The target was a peptidase M15B domain-containing protein.

Target sequence: MAPEPTPEPVNPSPEPVEVAPAPEPTPANPFPPYPGCDGVVTEPGTNGRVPASELCDIWQDPFHVRADAAVRLEPLNDAYEKTFGEPLCLTGGYRSYEEQVRLKSQKPTLAATPGRSNHGWGLAVDICDYSYAGERWDWLKEHGPEFGWDNPPWARRGGEGPYEPWHWEYTEAVDALRAQGLE

Starting minibinder sequence: QDDELFDYFRIKFPELRRQGASYEEFKALYNQMAEALPDEMARIQKYQSPEAFILNMKDGPAH

Modelled complex:
Amino acid sequence: MAPEPTPEPVNPSPEPVEVAPAPEPTPANPFPPYPGCDGVVTEPGTNGRVPASELCDIWQDPFHVRADAAVRLEPLNDAYEKTFGEPLCLTGGYRSYEEQVRLKSQKPTLAATPGRSNHGWGLAVDICDYSYAGERWDWLKEHGPEFGWDNPPWARRGGEGPYEPWHWEYTEAVDALRAQGLE
Amino acid sequence: QDDELFDYFRIKFPELRRQGASYEEFKALYNQMAEALPDEMARIQKYQSPEAFILNMKDGPAH
Repeated sequence: MAPEPTPEPVNPSPEPVEVAPAPEPTPANPFPPYPGCDGVVTEPGTNGRVPASELCDIWQDPFHVRADAAVRLEPLNDAYEKTFGEPLCLTGGYRSYEEQVRLKSQKPTLAATPGRSNHGWGLAVDICDYSYAGERWDWLKEHGPEFGWDNPPWARRGGEGPYEPWHWEYTEAVDALRAQGLE
Repeated sequence: QDDELFDYFRIKFPELRRQGASYEEFKALYNQMAEALPDEMARIQKYQSPEAFILNMKDGPAH
């Protein structure tokens, strides 16, 4: 009996080392809406009196920010979490007029006059103190603006206001308020 | 250099907060910073009294 021919192993040619780039898909919206937040602001209210419908919950209870700021902030936190293995920690977000009155009573030297904090527009957050320096700070300063969030110039080293490394703002919307004389 | 000294103090104030340090301990650190970085602290003091800066580092945020 003649042995059956053993099929030769077929080793397909390896794919080219340099793969021609596939057509990149059209870039998705990097700031998409998410459950409970459509990213749309129709009636922003006044300082400390932003309608609840214009505010969105974010990753850390009990904080929320204005809907347009929120859809920028969540992707920033996603990128931060990918880098550091944990979410960006917050100590503050939107403050109502009444909350700012209480804060002024508790911390009269430190708190802004009610109606004059950008927390009252839902456009500011305070970050936790371990992010004020080091690699977390360096990362936030480099990448935060890519998401429209920044530590405002007045709050910086060499700025023309109190030094507040914790205070971060959605820049586009704050600038729009300033152009209207409301910031 | 001044940038490295500023970064040192930027780290130390949060460390005191996490330790639950007293106002006097924050004031001592503030005085060390003012001695090490007199021009920097003169600039900061245009916008915040020493007490306001110390309280902000100890008990902030509140702005």

All structures and binding outcomes here were computational predictions, not experimental measurements.

## Candidate 1: E40K/A62L

The thing to know about E40K/A62L is that it greatly weakened the predicted interaction, so the starting design remained the reference. Binder E40, in helix 3, had formed a salt bridge with target R157, while A62, in the C-terminal tail, had nestled against target L103, K107, L110 and A111. The variant could not be placed reliably. Charge repulsion from lysine and crowding by leucine were both plausible causes.

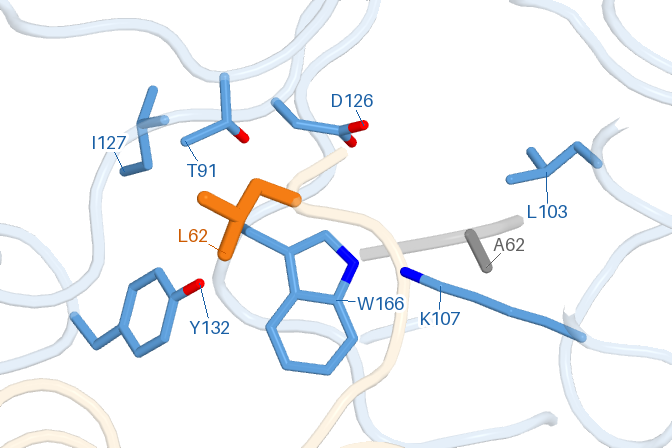
A62L is overlaid on the reference pose, with the old side chain gray, the new one orange and target residues, including L103, K107 and W166, blue. Only one of the repeated predictions is pictured each time, with dashes for its possible hydrogen bonds; the discussion ignores those that don't recur across predictions.

## Candidate 2: E40V

The predicted grip of the E40V variant loosened, and it was set aside. Valine still touched target R157 but lacked the charge for a salt bridge. Binder R17 gained a salt bridge with target D129, while the tail lost a hydrogen bond to target K107 and a contact with L110. The losses apparently outweighed the gains.

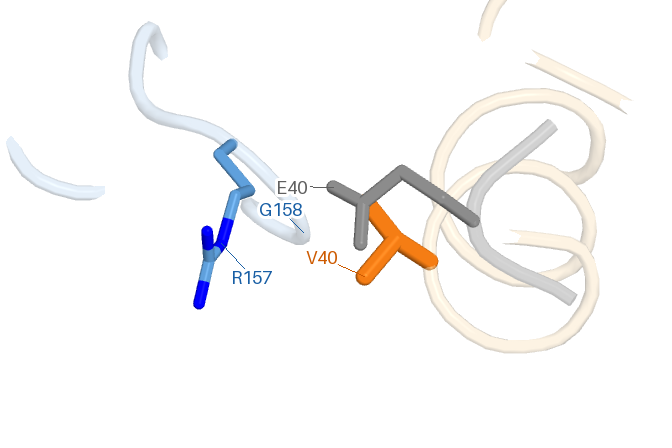
E40V is shown beside target R157 and G158.

## Candidate 3: P14I/E40V

The binding outlook for P14I/E40V was likely positive, and it became the reference. In helix 1, isoleucine lay against target D129 and Y132, as proline had, and V40 again gave up the salt bridge to target R157. Binder R10 and N56 gained hydrogen bonds to target Y163. Since E40V alone had hurt, the benefit pointed to P14I, perhaps because replacing proline regularized the helix while keeping a nonpolar contact.

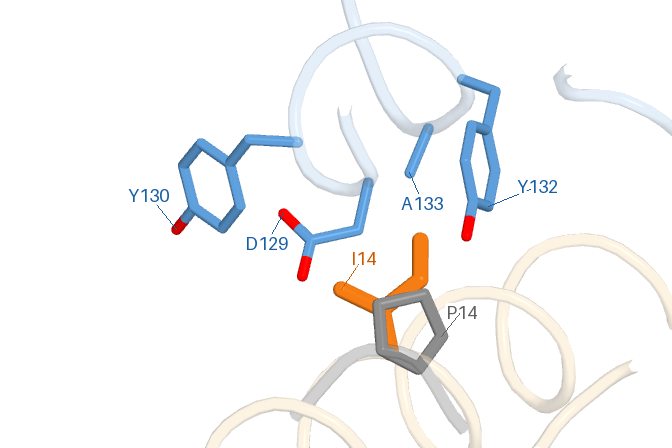
P14I is shown with target D129, Y130, Y132 and A133.

## Candidate 4: N56S

The N56S variant seemed, in the prediction, to bind more strongly than the reference, and it was carried forward. In helix 4, asparagine had touched target L110 and W166 and hydrogen-bonded to the Y163 backbone. Serine kept only the W166 contact. An improvement despite these losses suggested that a small side chain fitted this spot more comfortably.

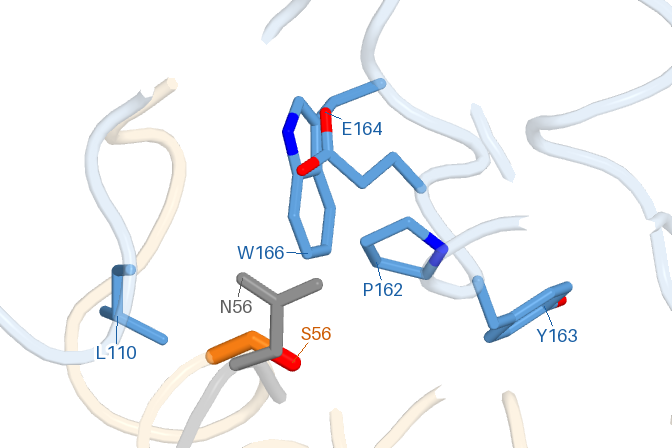
N56S is shown among target L110, Y163 and W166.

## Candidate 5: Y47N

Y47N left the predicted interaction essentially alone and was not adopted. The helix 3 tyrosine had rested on target E160 and G161. Asparagine stayed against E160 and hydrogen-bonded to the target's G159 backbone, so a polar contact may have compensated for the lost ring on this glycine-rich loop.

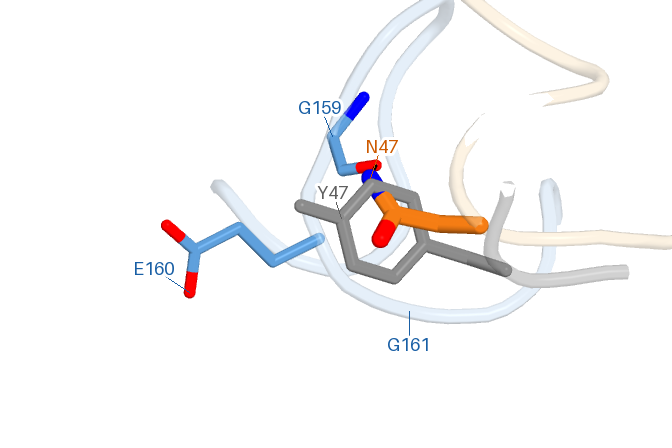
Y47N is shown beside target G159, E160 and G161.

## Candidate 6: P61L

The modelled grip of the P61L variant loosened, so proline stayed. It had sat against target D126 and W166, whereas leucine only grazed target T91. Nearby, binder D59 and H63 lost their backbone hydrogen bonds to target K107 and S117, respectively. Proline's rigidity probably held the tail in a shape that served its neighbors too.

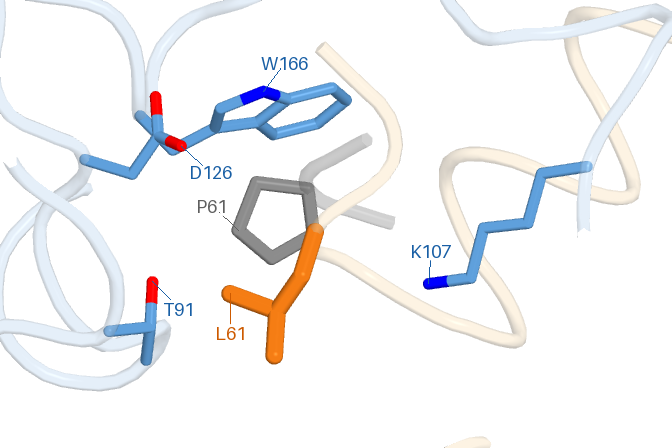
P61L is shown with target T91, K107, D126 and W166.

## Candidate 7: R10M

For R10M, the binding outlook was likely negative, and the reference stood. From helix 1, arginine had hydrogen-bonded to target Y163 and the Y132 backbone. Methionine touched both tyrosines without those bonds, and binder I14 lost contact with Y132. This flexible nonpolar chain apparently did not repay what was lost.

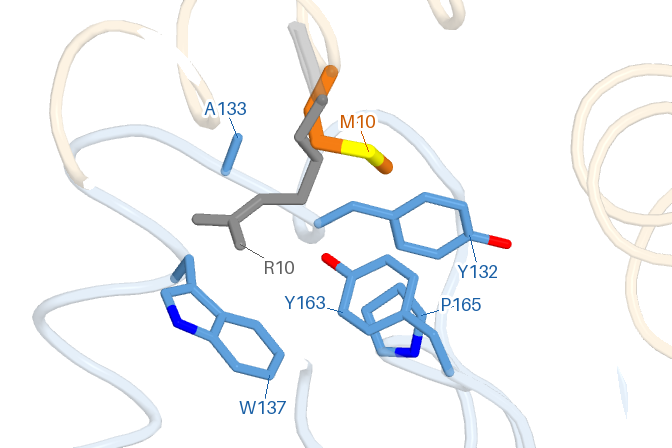
R10M is shown near target Y132, W137 and Y163.

## Candidate 8: I14L/Q48I

The I14L/Q48I variant was predicted to bind far less strongly than the reference and was dropped. Binder I14 had contacted target D129 and Y132, while loop residue Q48 had lain against target P162 and hydrogen-bonded to the Y163 backbone. No dependable bound arrangement emerged. An isoleucine side chain could not supply that bond, but neither mutation was tested alone.

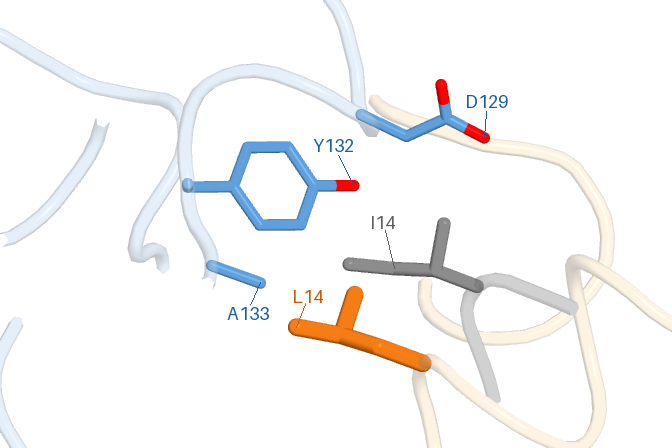
I14L is shown beside target D129, Y132 and A133.

## Candidate 9: S56Y

The main point about S56Y is that it sharply weakened the predicted interaction, so serine was retained. Where serine had touched only target W166, tyrosine also reached L110, P162 and E164, hydrogen-bonding to E164 and the L110 backbone. These added contacts did not explain the decline, although strain from a bulky ring would agree with the earlier preference for serine over asparagine.

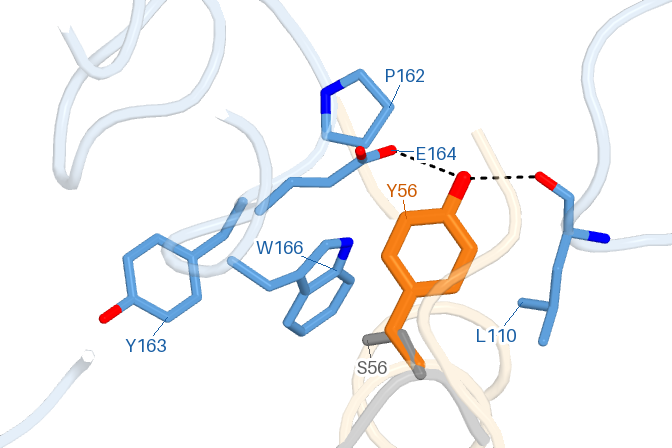
S56Y is shown among target L110, P162, E164 and W166.

## Candidate 10: R18M/A62K

The computed grip of the R18M/A62K variant loosened drastically, and neither mutation was kept. Binder R18, in helix 1, had formed a salt bridge with target D129 and touched Y130. Binder A62 had fitted against target L103, K107 and L110, with a backbone hydrogen bond to A111. Without a trustworthy pose, the lost charge pair and a long cation beside K107 both remained suspects.

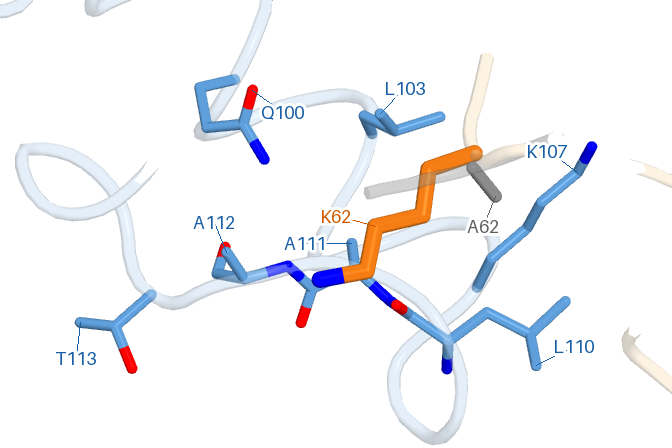
A62K is overlaid on the reference pose near target L103, K107, L110 and A111.

## Candidate 11: Y47G/S56A

The binding outlook for Y47G/S56A was likely neutral, leaving the reference unchanged. Glycine only brushed target E160 and G161, where tyrosine had rested, and alanine preserved serine's contact with target W166. Neither the ring nor the serine hydroxyl appeared essential, though new contacts elsewhere, including a hydrogen bond from binder D7 to the target's G134 backbone, could have masked a cost.

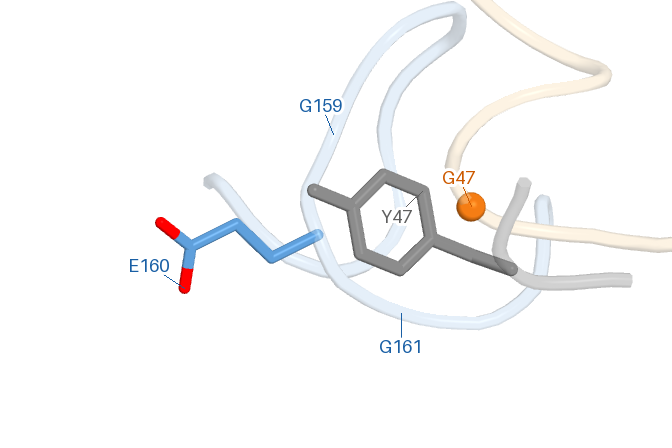
Y47G is shown next to target G159, E160 and G161.

## Candidate 12: L55I

It seemed from the prediction that the L55I variant bound less strongly than the reference, so leucine stayed. This helix 4 position kept its contact with target L110 and added T109. However, binder A62 lost contact with target K107 and L110, and binder H63 lost its hydrogen bond to target R95. Branching closer to the backbone may have displaced the tail.

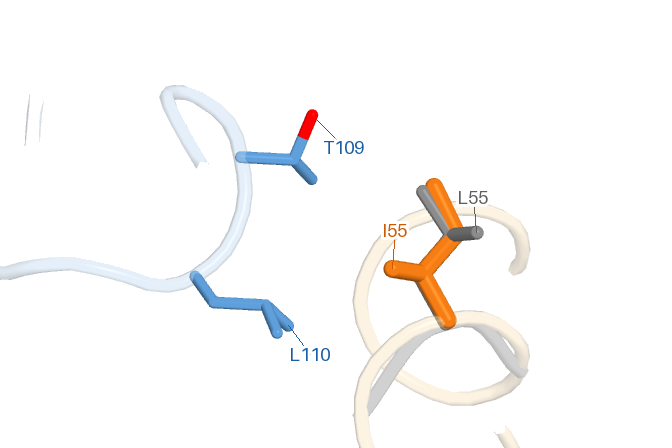
L55I is shown against target T109 and L110.

## Candidate 13: I14P/S22D

I14P/S22D greatly weakened the predicted interaction and was discarded. Binder I14 had lain against target D129 and Y132, while loop residue S22 had made no consistent contact. The variant's placement was too uncertain to interpret. A penalty for restoring proline to the helix would agree with candidate 3, but the added negative charge could also have contributed.

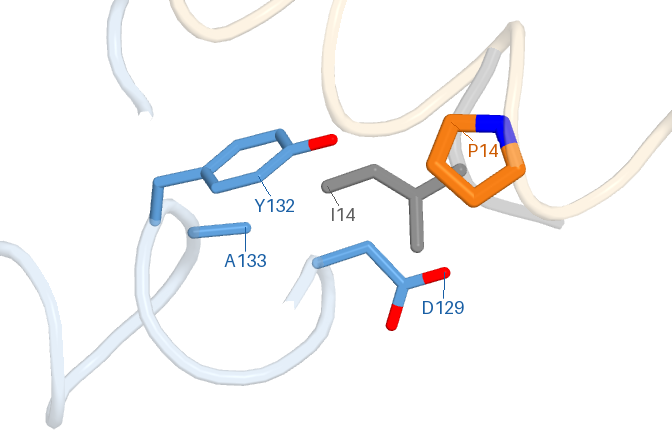
I14P is overlaid on the reference pose beside target D129, Y132 and A133.

## Candidate 14: R18F/Y47F

The expected grip of the R18F/Y47F variant loosened severely, and the reference was kept. No reliable pose showed what replaced the contacts of binder R18 with target D129 and Y130, or of binder Y47 with target E160 and G161. Position 47 had tolerated larger changes, making loss of the salt bridge to D129 the likelier, though unproven, cause.

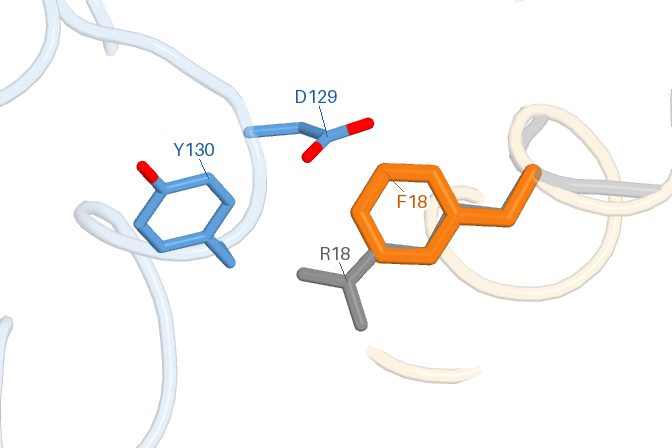
R18F is overlaid on the reference pose near target D129 and Y130.

## Candidate 15: L55Y

L55Y had a likely negative binding outlook and was not retained. Tyrosine touched target L110 as leucine had, but binder H63 lost contact with target W154. As with isoleucine, a different shape at this position seemed to unsettle the tail while preserving the local contact.

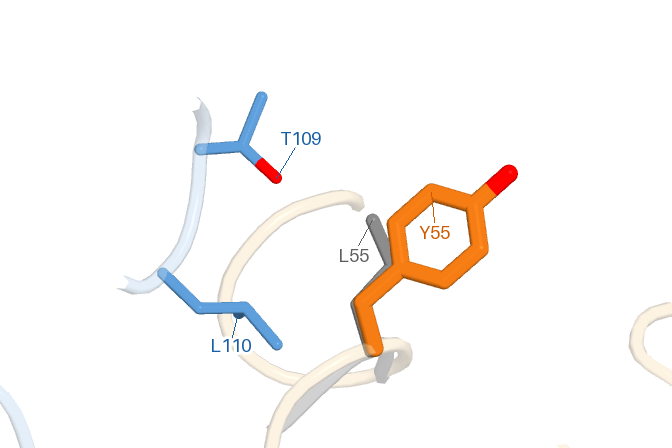
L55Y is shown with target T109 and L110.

## Candidate 16: F6Y

The F6Y variant was predicted to bind much less strongly than the reference, so phenylalanine stayed. Its ring, on helix 1, had rested against target R157 and Y163. The variant gave no credible pose, leaving the cause uncertain, but the added hydroxyl may have lacked room or a hydrogen-bond partner.

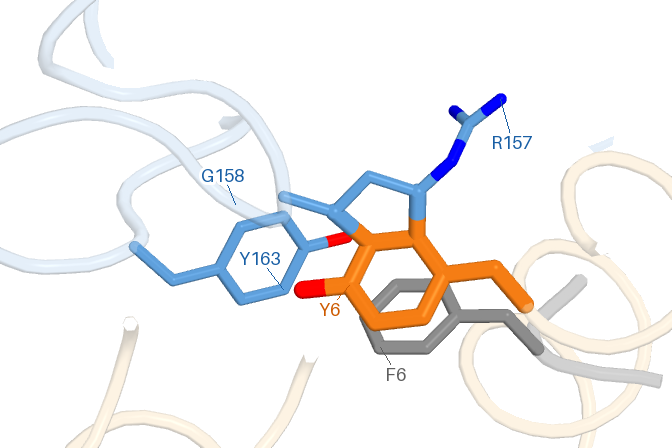
F6Y is shown beside target R157, G158 and Y163.

## Candidate 17: R10L

The thing to know about R10L is that it strengthened the predicted interaction, and it was adopted. Leucine exchanged arginine's hydrogen bonds to target Y132 and Y163 for nonpolar contact with Y132. Meanwhile, target R157 gained a salt bridge with binder D7 and a hydrogen bond with the backbone of binder D3. Because methionine had hurt, hydrophobicity alone was no explanation; leucine's shorter, branched shape may have seated helix 1 better.

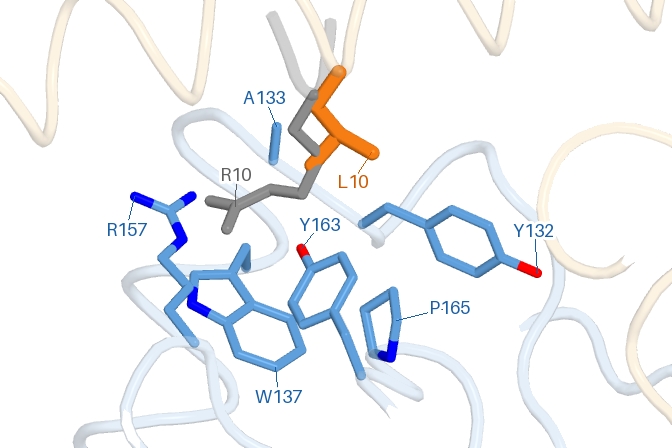
R10L is shown with target Y132, R157 and Y163.

## The resulting design

Candidate 17 was the best overall, carrying R10L/P14I/E40V/N56S, and its predicted binding was far better than that of the starting design.

Final sequence: QDDELFDYFLIKFIELRRQGASYEEFKALYNQMAEALPDVMARIQKYQSPEAFILSMKDGPAH

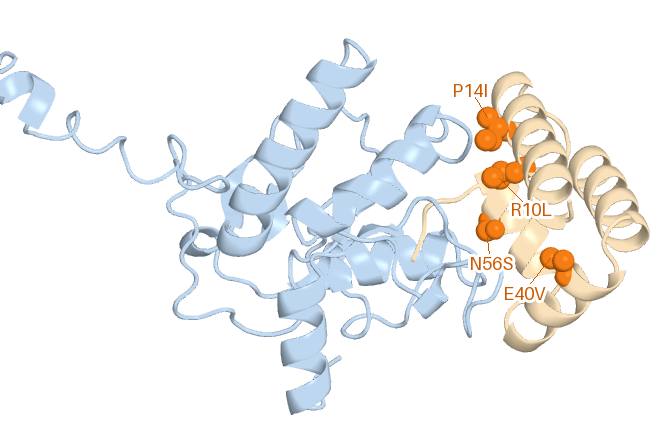
The whole final complex is shown with the target pale blue, the binder pale orange and the side chains of R10L/P14I/E40V/N56S as orange spheres.

## What the predictions favored

Along binder helix 1, the predictions favored nonpolar side chains flanked by charge pairs. Binder F6 met target R157 and Y163, and binder L10 and I14 met target Y132. On either side, acidic D3 and D7 paired with target R157, and basic R18 with target D129. Tyrosine at 6, methionine at 10 and proline at 14 were disfavored. Both candidates that removed R18 fared very poorly, though each carried a second mutation.

Binder Q48, F53 and M57 gathered around target Y163, offering a hydrogen bond, an aromatic ring and a nonpolar chain, but none was varied alone. Against target W166, binder position 56 did best when small, and against target L110, position 55 preferred leucine to isoleucine or tyrosine. Position 47 was permissive, and V40 was carried along without evidence of a benefit of its own.

In the tail, the predictions favored keeping proline at 61 and the backbone hydrogen bonds from binder D59, A62 and H63 to target K107, A111, R95 and S117. Larger residues at 62 looked risky, although they were tested only in pairs. Several candidates with weaker predicted binding lost tail contacts even when mutated elsewhere, so a local gain that dislodged the tail was a trade to avoid.